Q: What surface of the target does the binder cover?

A: A largely hydrophobic patch on phosphoglycolate phosphatase from Corynebacterium, formed by a helix and the strand beside it and bordered by charged residues. The structures and every change in binding discussed here are computed, with no measurement to confirm them.

Q: The target sequence is: MRGLVVDYCGVLDGAEEDRRRWRKVLAATKENGLATAILSNDPGGPGAAHIRVWQEQGLVDDVILSGEVGAEKPSEEIFQIVGERLELPVNDLVLVDDSILNIRGAVEAGMIGIFYQQFDRAIVEITGVLELEGDF

The starting binder is: MTIDVEVDADAEDLIEEVAEAVVKRVKEEGLTRNVVANVRDKDSEEPLGFVVVMNGSLYYVEVEDEDVATLNLDEDGNLVELIR

Co-folded model of the target and the binder:
Amino acid sequence: MRGLVVDYCGVLDGAEEDRRRWRKVLAATKENGLATAILSNDPGGPGAAHIRVWQEQGLVDDVILSGEVGAEKPSEEIFQIVGERLELPVNDLVLVDDSILNIRGAVEAGMIGIFYQQFDRAIVEITGVLELEGDF
Amino acid sequence: MTIDVEVDADAEDLIEEVAEAVVKRVKEEGLTRNVVANVRDKDSEEPLGFVVVMNGSLYYVEVEDEDVATLNLDEDGNLVELIR
Repeated sequence: MRGLVVDYCGVLDGAEEDRRRWRKVLAATKENGLATAILSNDPGGPGAAHIRVWQEQGLVDDVILSGEVGAEKPSEEIFQIVGERLELPVNDLVLVDDSILNIRGAVEAGMIGIFYQQFDRAIVEITGVLELEGDF
Repeated sequence: MTIDVEVDADAEDLIEEVAEAVVKRVKEEGLTRNVVANVRDKDSEEPLGFVVVMNGSLYYVEVEDEDVATLNLDEDGNLVELIR
């Protein structure tokens, strides 16, 4: 796998402890030479500044918002757009998302899906698929 | 990858019937990546839901409900735990 794509709502907007752990995961992913992005069903614009700060802080390479690109999860089109933005085949991408419908859409588009329920459960799958080492 | 499986919607334990059908297809076809299995009734062909197969777990979602049943498998593919 060569890219990690993460949902914002229900994944990165949780408790502060989980957000700190997410920053460590994203940093380790980038350190291993993998692409990173946030993919959110969000109108975009000024109201999305809190999402874009993750890119501004260097935690992700891109922030992809449905209202700004004209497609949304779980459509195949949005996952193709993510692949184009990251310059990676969709088959090299992992989606972490708390909506099983979005995971279904991602898998149907050819991504690996990780259904996010709790950080401690998801991290086992994430580190396995991305071959990340370390404590998160 | 997407597959289609058929089950008896009147089975005494529908969730177990779904799990067995999906695991059987995954093993028979040697599928190694995430799989989405569309689940239908064998007689009526009515959609019942779908399963996402991930890393030794199955997530079954009924067509009329977004509640996720989690089915954990052992190393041999046997159902060990059901979580709603």

How do they meet?

A: The binder lays its sheet across the patch. Its Phe50, Val52 and Val61 gather around target Ile100, while its Val36 and Asn38 meet target Arg104. Each step is compared with the current lead, initially this design.

Q: Binder Arg33, in a loop, hydrogen-bonds to the backbone of target Asn91 and Gly110 and rests on Ile112. Does R33I reduce the predicted affinity?

A: Yes, sharply, and no reliable binding pose emerges. Isoleucine's side chain cannot make those hydrogen bonds, which may anchor the loop.

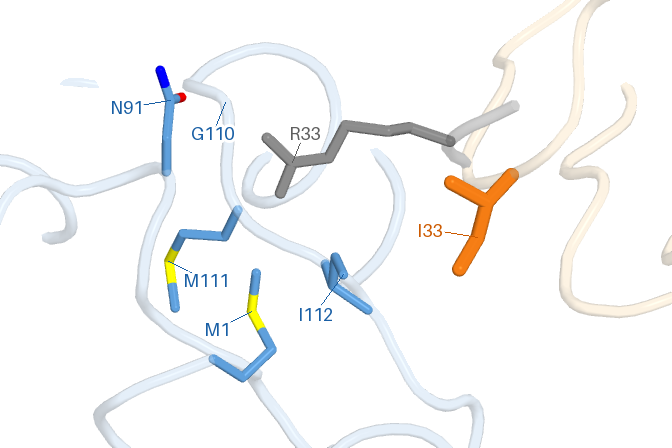
R33I near target Asn91, Gly110 and Ile112, with the old side chain gray, the new one orange and target residues blue. These views use one predicted model apiece and draw its polar contacts as dashes; the description keeps to bonds found in a majority of the models.

Q: Binder Val68, in another loop, touches target Ile100 and Phe115. Is V68P likely to make the binder stickier?

A: Yes, it is predicted to be stickier, and becomes the current lead. Pro68 keeps the Phe115 contact. Its ring may stiffen the loop while still offering a nonpolar surface.

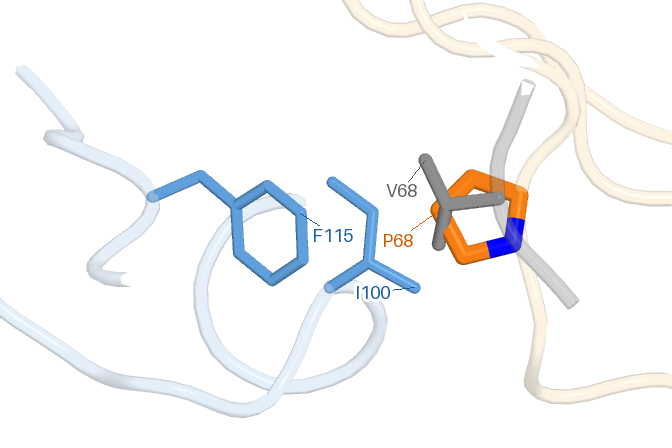
V68P with target Ile100 and Phe115.

Q: Ser57, on the binder's fourth strand, hydrogen-bonds to target Arg121. Is the S57D variant expected to bind worse?

A: Yes, far worse. Asp57 forms a salt bridge with Arg121 and binder Pro68 reaches Ile100, but binder Phe50 loses Ile100 and Arg33 loses its bond to Asn91. The new charge pair may come at the expense of fit elsewhere.

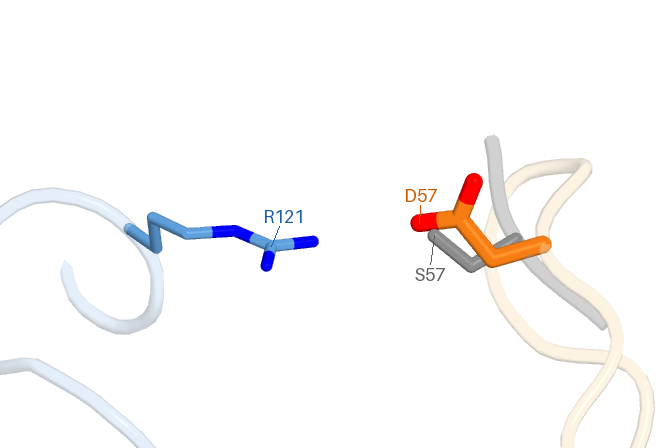
S57D with target Arg121.

Q: Binder Pro68 lies against target Phe115. Does P68E lower the computed affinity?

A: Yes, it lowers it. Glu68 only grazes Ile100, while binder Phe50 and Met54 lose contact with target Ile100 and Gly113, respectively. A flexible, charged side chain probably suits this hydrophobic spot poorly.

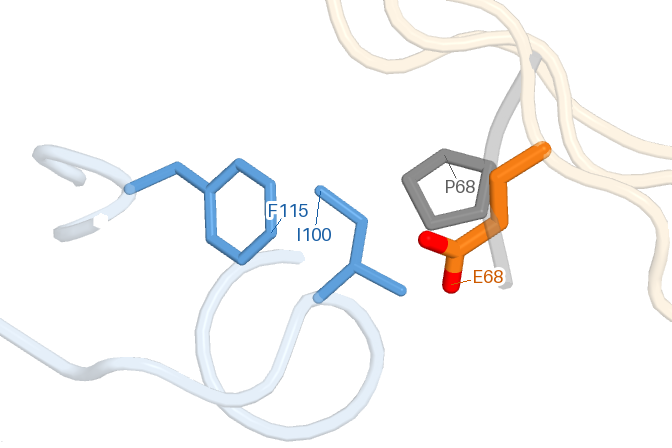
P68E with target Ile100 and Phe115.

Q: Val52, on the binder's third strand, touches target Ile100 and Arg104, and Ser57 bonds to Arg121. Is V52A+S57D likely to make the binder stickier?

A: Yes, the prediction is stickier, and the pair enters the current lead. Ala52 keeps Ile100, Asp57 pairs with Arg121, and binder Met54 and Pro68 gain Ile103 and Ile100, respectively, though a few other contacts go. Since S57D alone fared badly, the smaller residue at 52 may let the sheet settle so that the salt bridge pays off. V52A alone is untested.

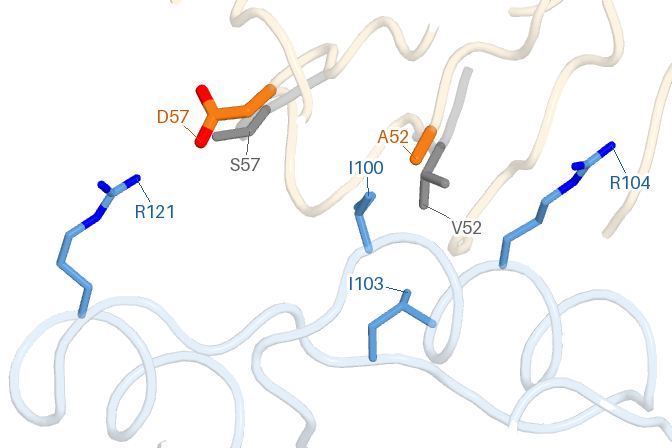
V52A+S57D with target Ile100, Ile103, Arg104 and Arg121.

Q: Asn72, on the binder's fifth strand, has no lasting contact with the target. Is the N72D variant predicted to bind worse?

A: No, better, so it is carried forward. Asp72 has no lasting contact either, leaving the gain unexplained by the interface.

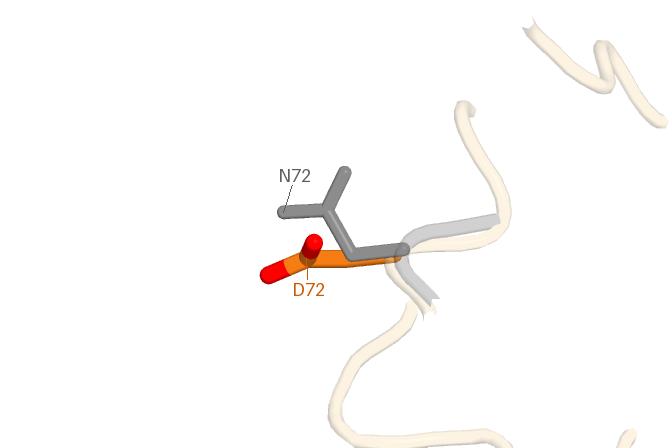
N72D, with no target residue near enough to draw.

Q: Binder loop residue Glu66 touches target Leu101, and Pro68 now touches Ile100 and Phe115. Does E66I+P68E reduce the modelled affinity?

A: Yes, greatly, and the variant has no dependable pose. P68E was already unfavorable in an earlier lead and may contribute, but the share of E66I cannot be separated.

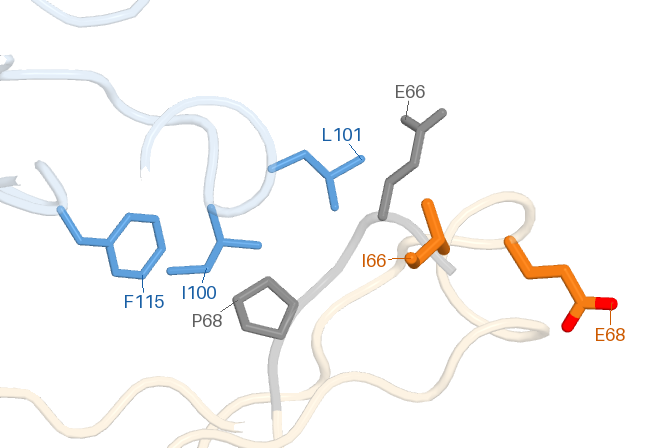
E66I+P68E laid onto the earlier design's pose, with target Ile100, Leu101 and Phe115.

Q: In the current lead, binder Arg33 forms a salt bridge with target Glu125, and Asn38, on the second strand, hydrogen-bonds to Arg104. Is R33M+N38R likely to make the binder stickier?

A: No, it is expected to be less sticky. Met33 just brushes Ile112, Arg38 scarcely meets Arg104 and Glu108, and binder Asn34 loses its bond to the Met111 backbone. Losing the salt bridge or placing a positive charge beside Arg104 could each be responsible.

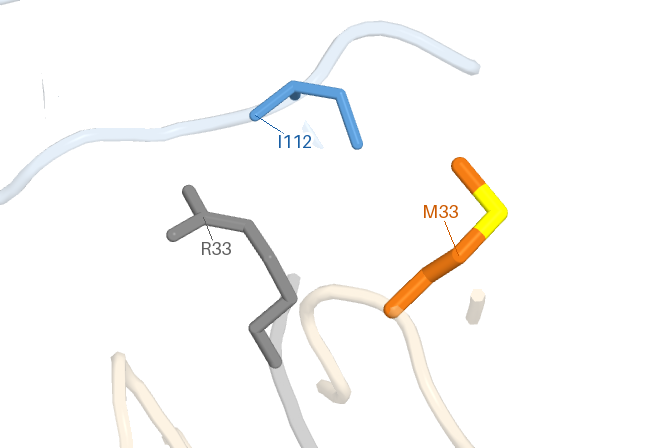
R33M from this pair with target Ile112, the old binder laid onto the new pose.

Q: R33K puts another positive residue in place of the arginine that pairs with target Glu125. Is this variant expected to bind worse?

A: Yes, worse. Lys33 finds no stable partner. Charge alone seems insufficient, perhaps because arginine reaches farther and offers more hydrogen bonds.

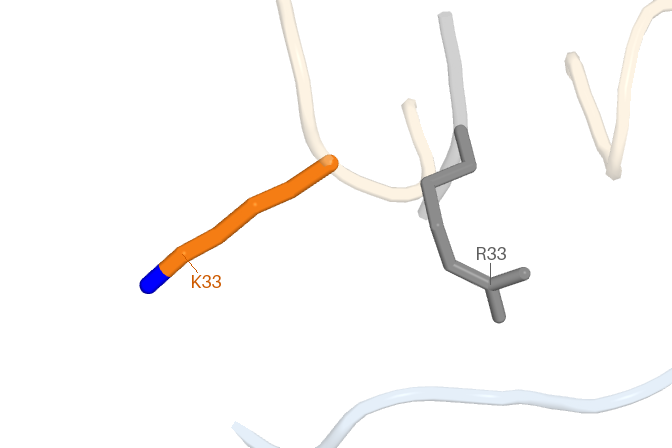
R33K with the old binder laid onto the new pose and no target residue near enough to draw.

Q: Does R33M alone, replacing that same partner of Glu125, reduce the predicted affinity?

A: Yes, it reduces it. Met33 makes no persistent contact, so a long, uncharged side chain apparently cannot make up for the salt bridge. The earlier pair therefore did not need N38R to fall behind.

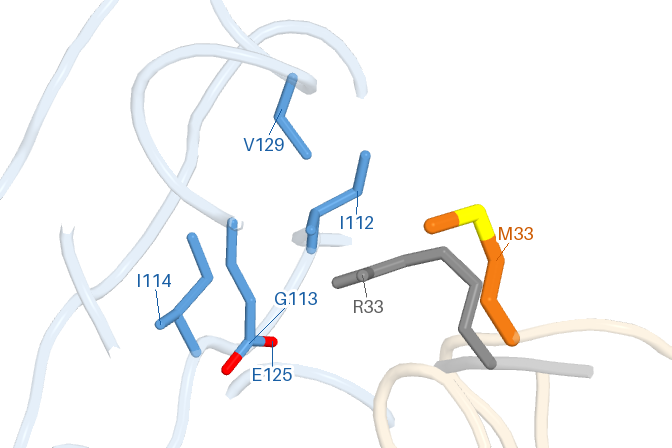
R33M with target Ile112, Glu125 and Val129.

Q: Val36, on the binder's second strand, sits against target Arg104 and Val107. Is V36I likely to make the binder stickier?

A: No, predicted binding is about unchanged, and the current lead keeps valine. Ile36 touches the same two residues, suggesting that the extra carbon fits but adds little.

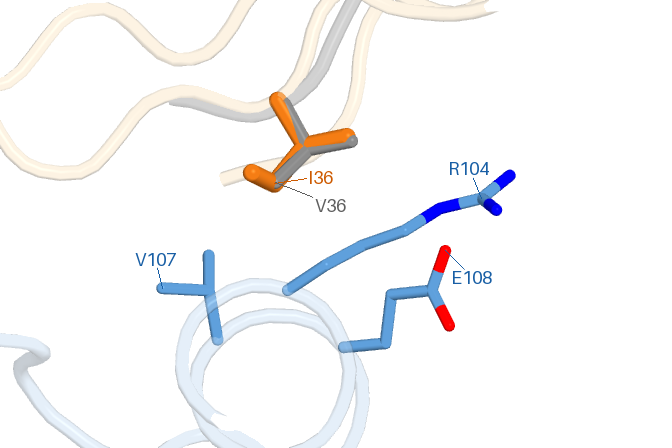
V36I with target Arg104, Val107 and Glu108.

Q: Binder Ala52 rests on target Ile100. Is the A52L variant predicted to bind worse?

A: Yes, much worse. Leu52 reaches Ile103 and Arg104 as well as Ile100, and binder Met54 gains Phe115. However, binder Phe50 loses Ile100, and the hydrogen bonds from Asn34 to target Met111 and from Tyr59 to target Gln117 disappear. The extra bulk probably props the sheet away from its best fit.

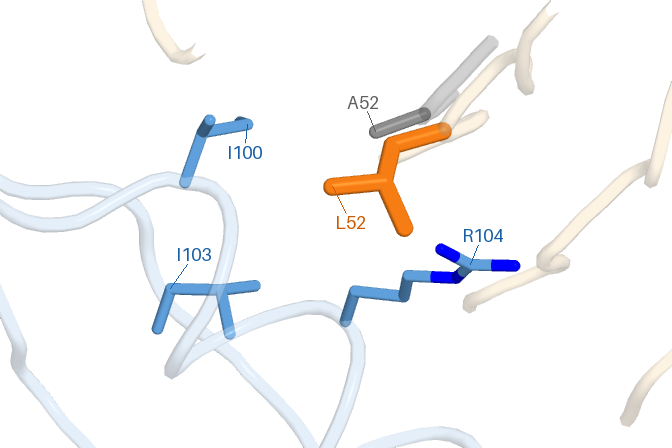
A52L with target Ile100, Ile103 and Arg104.

Q: Binder Glu66 lies against target Leu101. Does E66Q reduce the computed affinity?

A: Yes, it reduces it. Gln66 still touches Leu101, so the contacts do not account for the drop. The negative charge may matter in some less direct way.

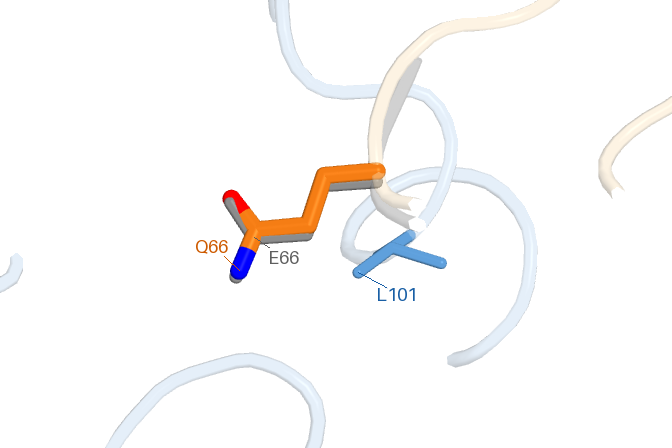
E66Q with target Leu101.

Q: Binder Val36 covers target Arg104 and Val107. Is V36S likely to make the binder stickier?

A: No, the prediction is far less sticky. Ser36 hydrogen-bonds to Arg104 but gives up the packing. Nonpolar cover for Val107 and the arginine's carbon stem seems worth more than that bond.

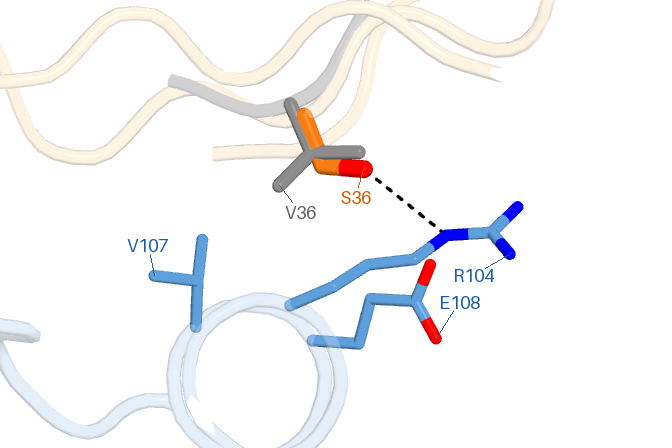
V36S with target Arg104, Val107 and Glu108.

Q: Next to Val36 and its contacts with Arg104 and Val107, binder Phe50 spans target Ile100, Leu101 and Arg104. Is the V36Y+F50Q variant expected to bind worse?

A: Yes, far worse, with no convincing pose. Tyrosine may crowd the helix, and glutamine removes a broad hydrophobic face, but neither can be blamed individually.

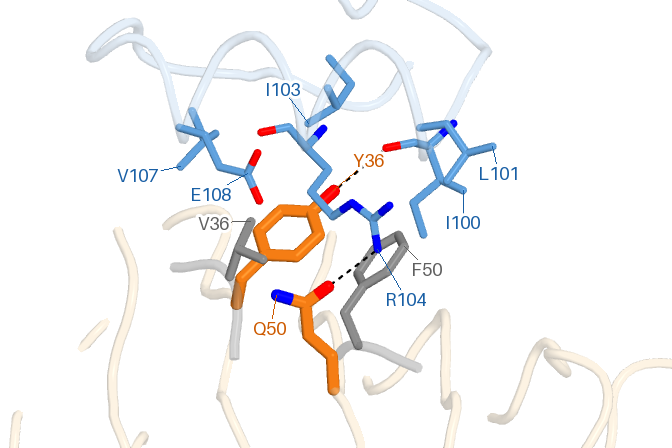
V36Y+F50Q with target Ile100, Leu101, Arg104 and Val107.

Q: Thr2, on the binder's first strand, only skims target Glu108, while Val36 meets Arg104 and Val107. Does T2H+V36Q reduce the predicted affinity?

A: Yes, severely, and again no pose can be trusted. A polar residue at 36 being unwelcome would agree with the serine result, though T2H may also play a part.

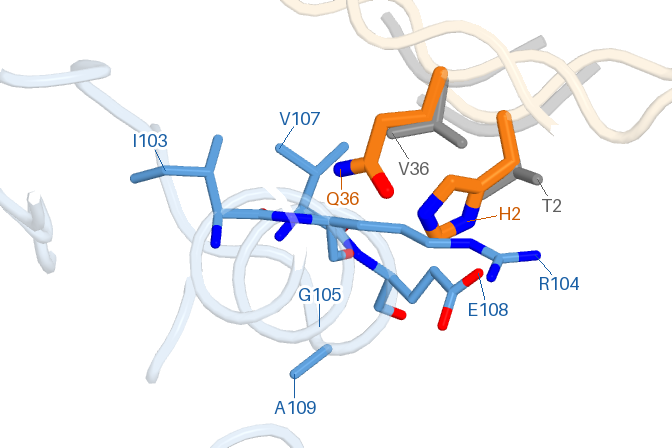
T2H+V36Q laid onto the earlier design's pose, with target Arg104, Val107 and Glu108.

Q: Asn55, in a binder loop, leans on target Glu125. Is N55A likely to make the binder stickier?

A: No, it is modelled as much less sticky, and the binder shifts. Ala55 touches Ile114 and makes a backbone hydrogen bond with Gly113. Other contacts form too, but binder Asn34 loses its bond to Gly113, Phe50 loses Leu101 and Ala52 loses Ile100. Asparagine may hold the loop in a shape that keeps the sheet aligned.

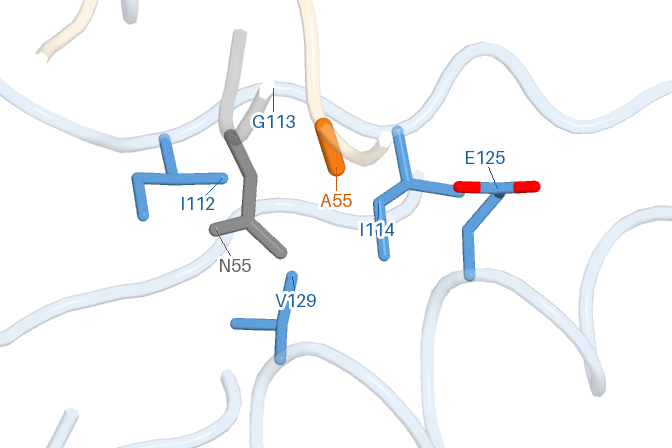
N55A with target Gly113, Ile114 and Glu125, the old binder laid onto the new pose.

Q: Which design is best overall?

A: The one carrying V52A+S57D+V68P+N72D. It is predicted to bind far better than the starting design, with a confidently modelled interface.

Its sequence is: MTIDVEVDADAEDLIEEVAEAVVKRVKEEGLTRNVVANVRDKDSEEPLGFVAVMNGDLYYVEVEDEDPATLDLDEDGNLVELIR

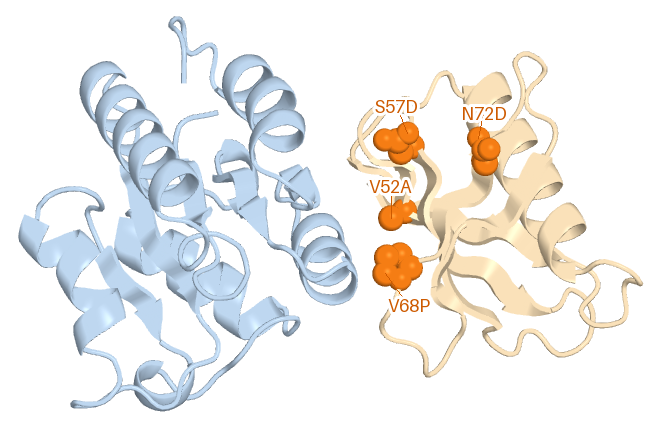
The final complex, with the target pale blue, the binder pale orange and the side chains that differ from the start as orange spheres.

Q: What does this target want from a binder?

A: The predictions favor a close-fitting nonpolar center. Binder Phe50, Ala52, Val61 and Pro68 surround target Ile100, with Met54 on Ile103 and both Tyr59 and Pro68 on Phe115. Position 52 does best small, at least alongside Asp57. Position 36 suits valine or isoleucine against Arg104 and Val107, and 68 suits proline.

Around that center, they favor specific polar partners: binder Arg33 for target Glu125, with Asn55 beside it, and Asp57 for Arg121 when accompanied by Ala52. Binder Asn34 bonds to the Met111 and Gly113 backbone, Asn38 to Arg104 and Tyr59 to Gln117, though none of these three is tested alone. Glu66 and Asp72 are also preferred, for reasons the contacts leave open.

The predictions argue against bulk at 52, polar residues at 36, glutamate at 68, alanine at 55, and isoleucine, methionine or even lysine at 33. A new contact is a poor bargain here when it disturbs the fit of the rest of the sheet.